# A nanobody at the strands and helices of RsfS

Target, ribosomal silencing factor RsfS from a Tissierellia bacterium: MNSNDIARLMMKKLKERQGEDLLAYDISTASLGADVLVIATGRNTRHASALADELAELGRDSGLTLASREGRASGGWILLDFESIIVNVLDPQNRDYYALERLWKEYPLLDESSQY

Starting nanobody: QVQLVESGGGLAQAGGSLRLSCAASGRGFSRYAMAWFRQPPGKEREFVAAGNWDLSVTYYADSVKGRFTISRDNAKNTVYLQMNSLKPEDTAVYYCAAEALYPLRSADDYGYWGQGTQVTVSS

Predicted complex (target, then binder):
């Protein structure tokens, strides 16, 4: 299963677990050595943590190595680095404050990821 | 894990130049945003400059804009701060900082720090 397929599974899981404002960017051209960047919002810090836990499990079950997990802004911004896929799960206040999509909006969205 | 070591500090005259280096060790330097902060004598640490992994996004404090330039060499795992037109108020301990992906302007947003290097600018 390639990185795009795994990221699509992650997006589906996020939607099933009521994650909001879901974006997946094809960042293969960013010179980072990663293929996909995912951004999601949980309803609050606890929900963002639960979403991140679900994605850590899904990445492991899909054969990815979780190279790092970082909690920023007192847990209101969680970054999961699976090497080929980078995931950001934020609570709503931090999603708005950091506006991460401004750094990535020049990259194409992954296929139909925003409509899952 | 990233370890950061600054060098290149020292004494300069007002109007002079210095170039600071920050050597990074550990994995994943190419995925880190890098920043410079400074702590003037008797003051709190303040933001100087930051840039993402390829410097396509950079930020500078207003007080250094046009005089200081952040650059990086990912093949050498090193970030630089070129400081031109130095002023006595640039006197501070300069710190290199790193965080994954995003160039942020608050010290609290950075998880990895160097030990600092002293810059002293005389009249």

The site joined a strand surface (target E70, W77, L79, D81, I86, N88), a hydrophobic helical patch (Y98, L100, L103, W104) and loops carrying L32, R72 and E83. The nanobody's CDR3 lay across the strands and patch, while its CDR1 and CDR2 met the L32 loop. Numbering is sequential along each chain, without an antibody scheme, and residues belong to the binder unless marked as the target's. All structures and binding effects here were computed, and however plausible, none was measured.

## CDR3 and the aromatic patch

Round 1 tried D54W+L104M+Y112H. L104 had rested against target W77 and Y98, Y112 had grazed target E70, and D54 had no lasting partner. Computed binding went down sharply. No reliable pose emerged, so the cause could not be located.

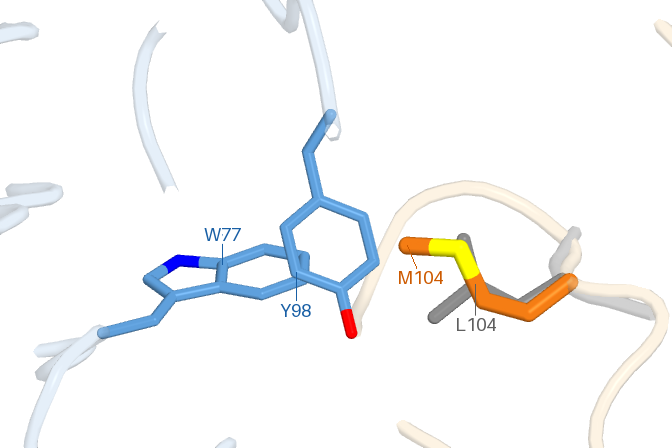
L104M beside target W77 and Y98, overlaid on the earlier pose, with the old side chain gray, the new orange and target residues blue. The close-ups each come from a single predicted structure, whose polar contacts are dashed; the text follows the consensus of the predictions, so the two can differ.

Round 2 applied D54N+E99G+L104G to the starting design. Besides removing the leucine, it took away a glutamate that had paired with target R72 while lying near the like charge of target E70. The variant was a poorer predicted binder. None of the new residues held a contact, and the glycines probably cost packing and loop stiffness.

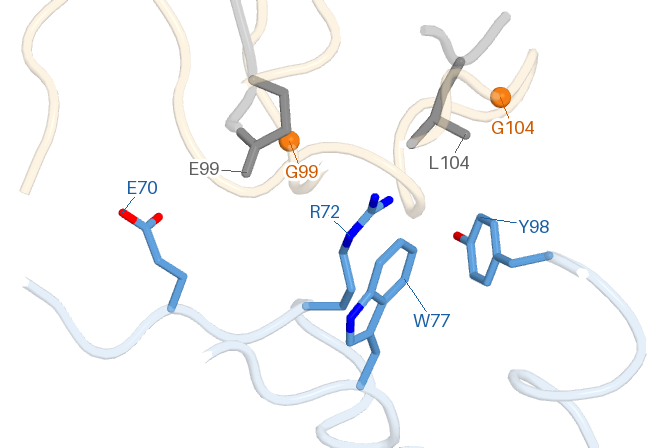
E99G and L104G with target E70, R72, W77 and Y98.

Round 3 combined R31H+L101Y+D109M. R31 had formed a salt bridge with target D81 and hydrogen bonds to the backbone of target L32, G33 and E83. L101 had touched target L32 and I86, and D109 had hydrogen-bonded to target Y98. The calculation strongly disfavored the set. The pose was uncertain, but histidine, shorter and mostly neutral, seemed unlikely to reproduce arginine's network.

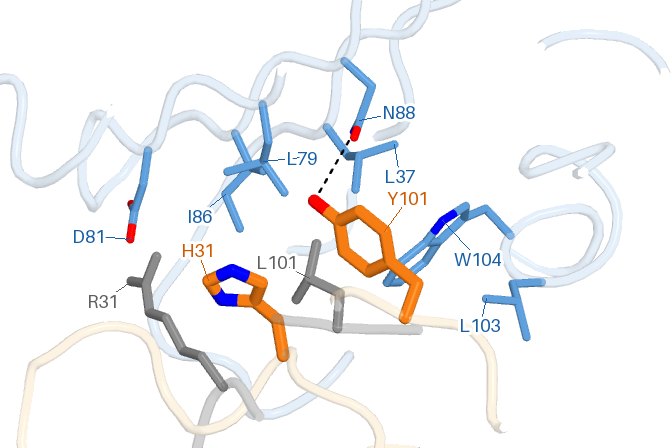
L101Y and R31H near target L79, D81, I86 and W104.

In round 4, R31G+Y102W replaced that arginine and a tyrosine nestled among target W77, N88, L100, L103 and W104, with hydrogen bonds to N88 and W104. The pair was expected to hurt badly. Without a dependable pose, losing the charge and crowding the pocket were both possible explanations.

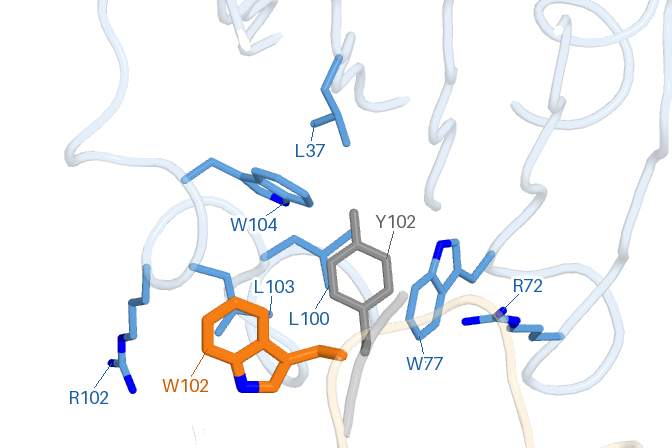
Y102W, overlaid on the earlier pose, among target W77, L100, L103 and W104.

## The edge at target E70 and R72

Round 5 introduced A100L+L104G+G111D. A100 had made a backbone hydrogen bond to target R72, L104 had covered the two target aromatics, and G111 had no steady contact. Computed binding went down. The new leucine kept the backbone bond and reached target E70 and L79, but G104 lost its packing and D111 approached target E70. Lost burial and charge repulsion may have outweighed the gain.

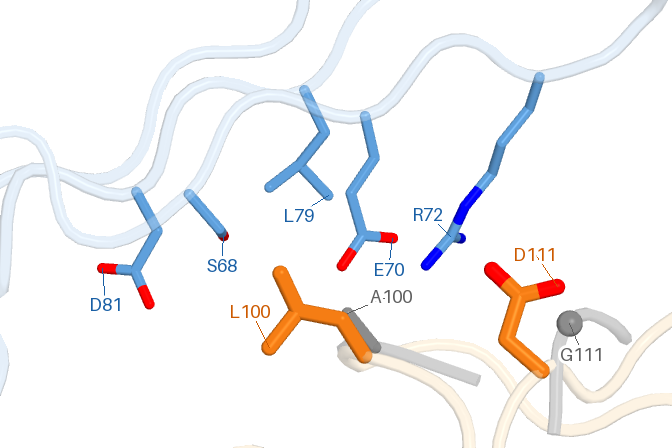
A100L and G111D near target E70, R72, L79 and D81.

Round 6, E99G+Y102G+L104V, altered the salt bridge to target R72, the pocket tyrosine and the leucine on target W77 and Y98. This was a poorer predicted binder. The pose shifted, both glycines lacked partners, and V104 reached only target Y98. Emptying the pocket plausibly loosened the loop.

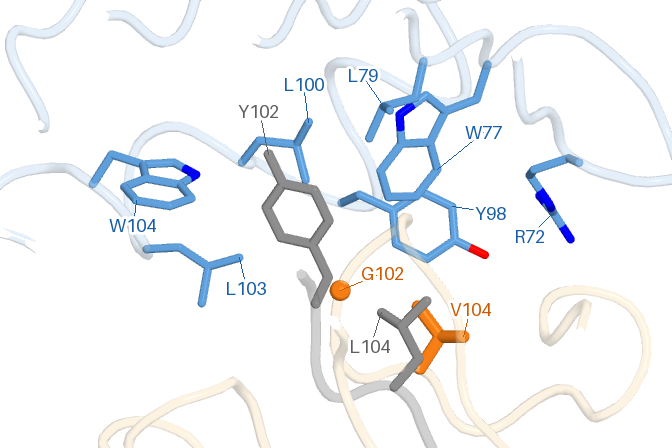
Y102G and L104V with target W77, Y98, L100, L103 and W104.

Round 7 made R31G+E99K+Y102F, replacing the partners of target D81 and R72 and removing the hydroxyl from the pocket ring. The calculation disfavored it heavily, and the starting sequence remained the working design. No trustworthy pose resulted, as with both earlier replacements of R31, although none had changed that residue alone.

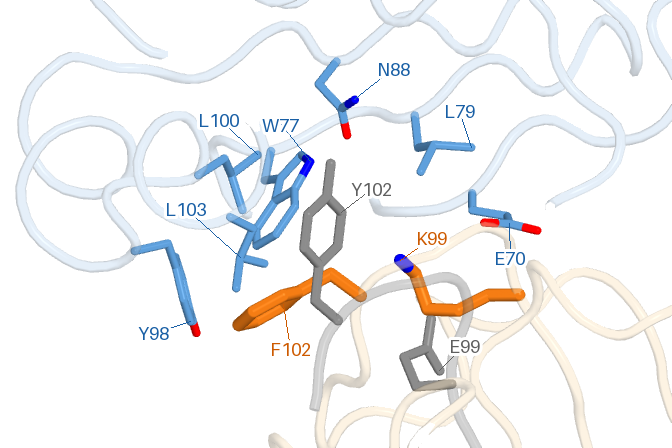
Y102F and E99K near target E70, W77, N88 and L103.

Round 8 tested S30Q+L55E+E99R. S30 had only brushed target L32, L55 had no regular partner, and E99 had sat between target E70 and R72. Computed binding went up, and this became the working design. Q30 lay against target L32 and hydrogen-bonded to its backbone, R99 bonded to the backbone of target G71, and E55 remained free. The backbone bond of A100 moved from target R72 to E70. Relief of repulsion at target E70 and fuller contact with the loop could each have contributed.

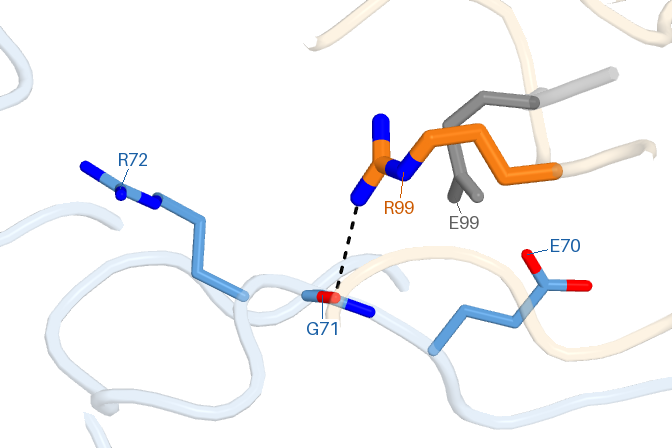
E99R with target E70, G71 and R72.

## The CDR1 and CDR2 flank

Round 9 added Y32F+V57S+L101Y. Y32 had skimmed target E70, V57 had leaned on target L103, and L101 now lay on target L79 and I86. The result was a much poorer predicted binder. F32 and S57 held no contacts, and Y101 kept only target I86. Serine probably offered too little hydrophobic surface, while tyrosine may have fitted the strands awkwardly.

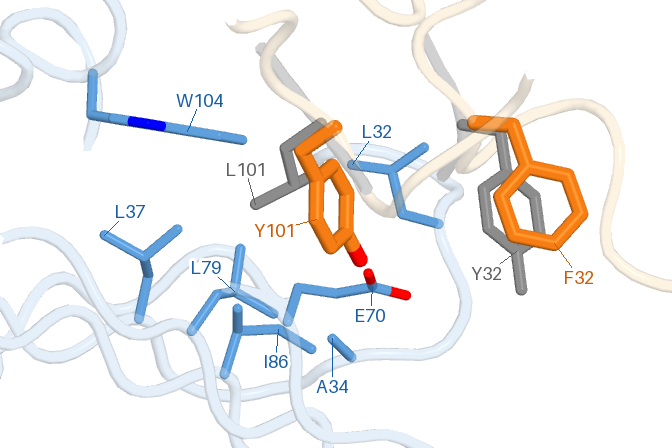
L101Y and Y32F near target L32, E70, L79 and I86.

Round 10 paired D54N+V57I, changing an aspartate with no steady partner and the valine on target L103. The calculation favored the pair, which was carried forward. The contacts stayed the same and so did not explain the gain. Isoleucine may have covered the leucine more fully, or removing a negative charge may have suited this acidic target.

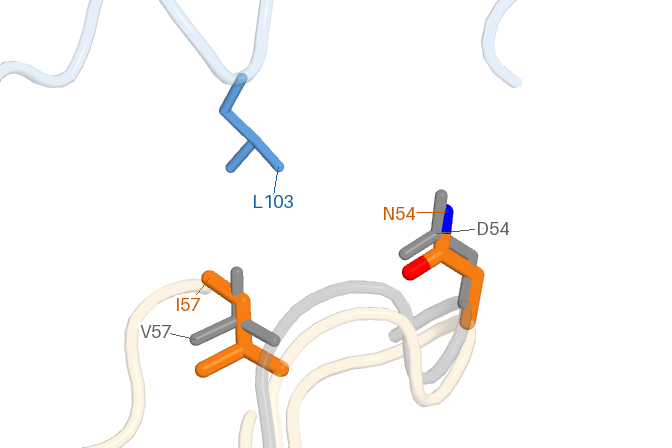
V57I and D54N, with target L103.

Round 11 tried Q30F+D109V. Q30 had rested on target L32, and D109 by now formed a salt bridge with target R72 and a hydrogen bond to the backbone of target A73. Computed binding went down steeply. F30 spread over target S31, L32 and G33, and R99 paired with target E70, but V109 merely grazed that glutamate. The lost polar bonds, including R31's to target G33, may have mattered more than the added surface.

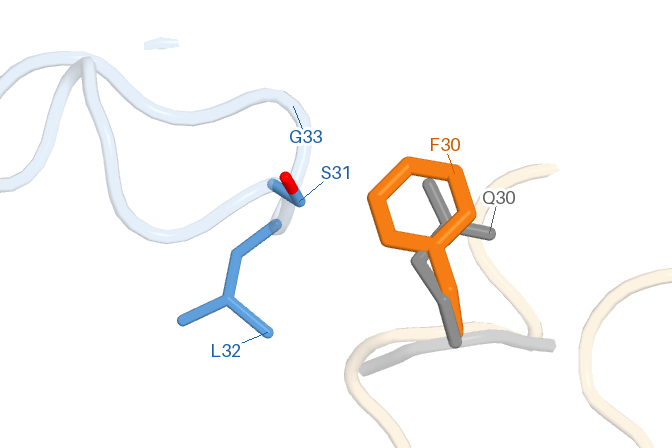
Q30F against target S31, L32 and G33.

## CDR3 along the strands

Round 12 brought A100S+L101V+G111S. A100 had touched target L79 and the backbone of target E70, L101 had spanned target L32, L79 and I86, and G111 had been unengaged. The variant was a better predicted binder and became the working design. S100 added a hydrogen bond to target D81, S111 made one to target E70, and V101 settled against target I86 and W104. R99 gained a salt bridge to target E70, although R31 lost its bonds to the target backbone. Small hydroxyl groups probably suited the two carboxylates, donating hydrogen bonds without adding negative charge.

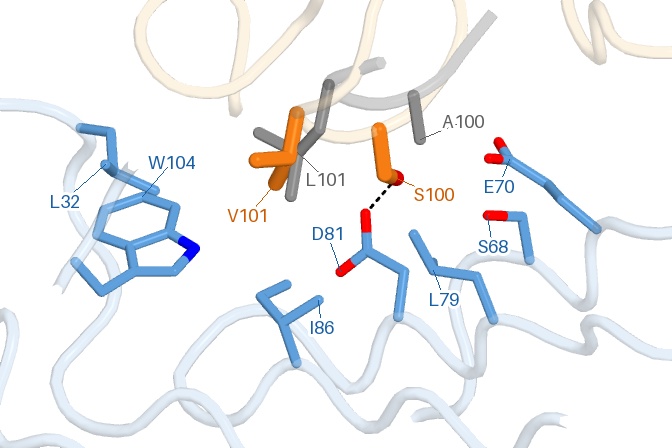
L101V and A100S with target E70, L79, D81, I86 and W104.

Round 13 applied S100F+Y102N+L104E to the serine bonded to target D81, the pocket tyrosine and the leucine on target W77. These edits were expected to hurt greatly. No pose could be trusted, but a ring beside a carboxylate and polar groups on a hydrophobic patch seemed chemically mismatched.

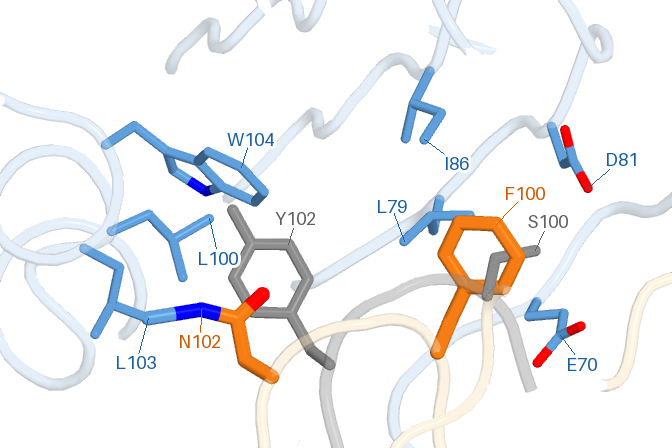
Y102N and S100F near target D81, L100, L103 and W104.

Round 14 combined R99F+Y102F+S111A. R99 and S111 had both bonded to target E70, and Y102 to target W104. The calculation strongly disfavored the change. F99 lay across target E70, G71, W77 and L79, F102 still occupied the pocket, and A111 touched target E70. All three polar bonds were gone, however, along with that from S100 to target D81, suggesting that packing could not replace them.

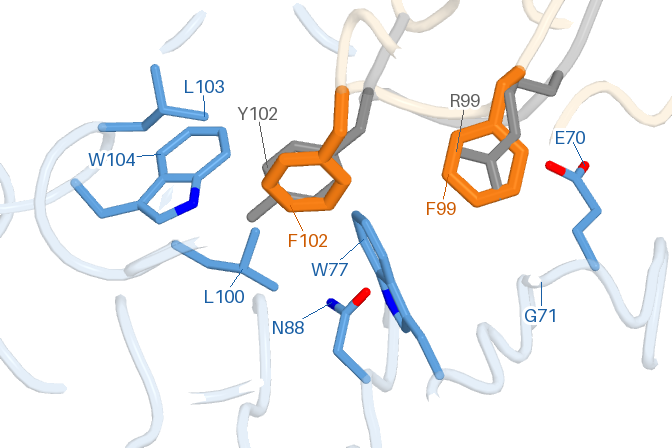
Y102F and R99F with target E70, G71, W77, N88 and W104.

Round 15 tested Q30S+V101L+S111D. Q30 had contacted target L32, V101 target I86 and W104, and S111 target E70. Computed binding went down markedly. S30 bonded to the backbone of target S31, and L101 kept the valine's partners. D111 faced target E70, while R99 lost its salt bridge and S100 its bond to target D81. Repulsion was a likely contributor, as in round 5, since the other edits restored starting residues.

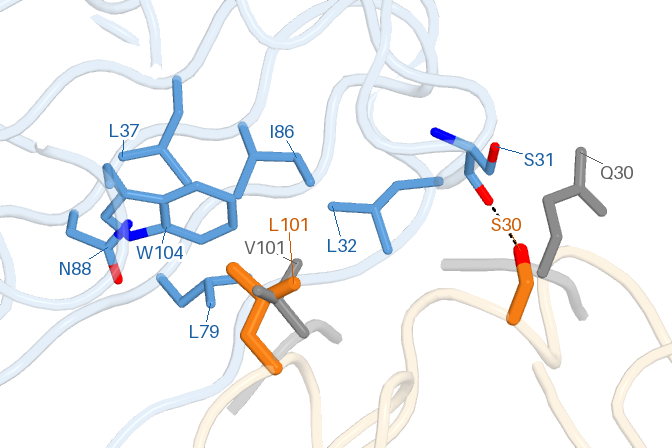
V101L and Q30S near target S31, L32, I86 and W104.

Round 16 made V101H+Y112V, replacing the valine on target I86 and W104 and a tyrosine hydrogen-bonded to the backbone of target A67. This was a far poorer predicted binder. H101 touched target L79 and W104 but left I86, V112 lost contact, and the links from R99 to target E70 and S100 to target D81 disappeared. A polar ring at this hydrophobic spot may have displaced its neighbors.

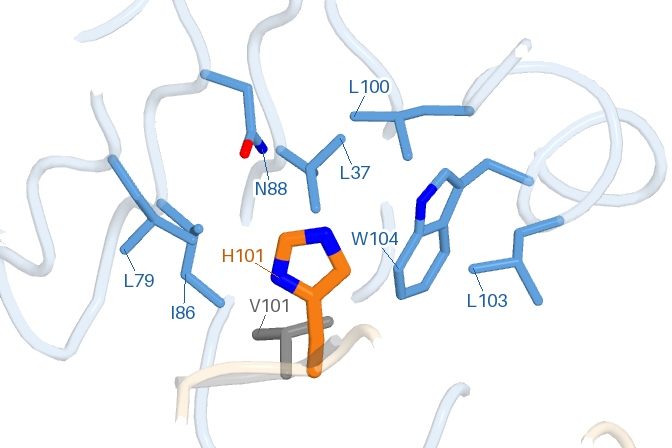
V101H among target L79, I86, N88 and W104.

## What the target wants

The best design came from round 12 and carried S30Q+D54N+L55E+V57I+E99R+A100S+L101V+G111S. It was a far better predicted binder than the start, with a confidently modelled interface.

Its sequence: QVQLVESGGGLAQAGGSLRLSCAASGRGFQRYAMAWFRQPPGKEREFVAAGNWNESITYYADSVKGRFTISRDNAKNTVYLQMNSLKPEDTAVYYCAARSVYPLRSADDYSYWGQGTQVTVSS

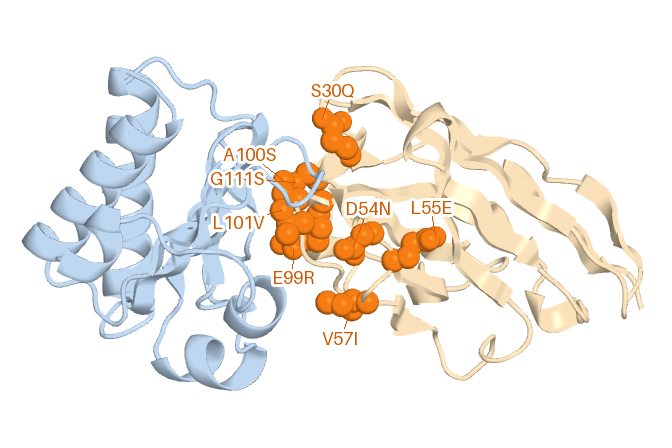
The whole final complex, with the target pale blue, the binder pale orange and side chains that differ from the start as orange spheres.

Because edits always came in groups, single-position preferences remained inferences. The predictions favored a hydrophobic center, with tyrosine at 102 filling the pocket and bonding to target W104, valine or leucine at 101 on target I86, and leucine at 104 on target W77. Beside it, W53 and an aliphatic residue at 57 covered target L103, and Q30 met target L32.

Around that center, they favored complementary charges and hydrogen-bond donors: R31 and S100 for target D81, R99 and S111 for target E70, R27 for target E83, and D108 for target R72. They argued against replacing R31 or Y102, putting rings at 101, removing the side chain at 104, placing an acid at 111, and trading polar bonds for hydrophobic bulk.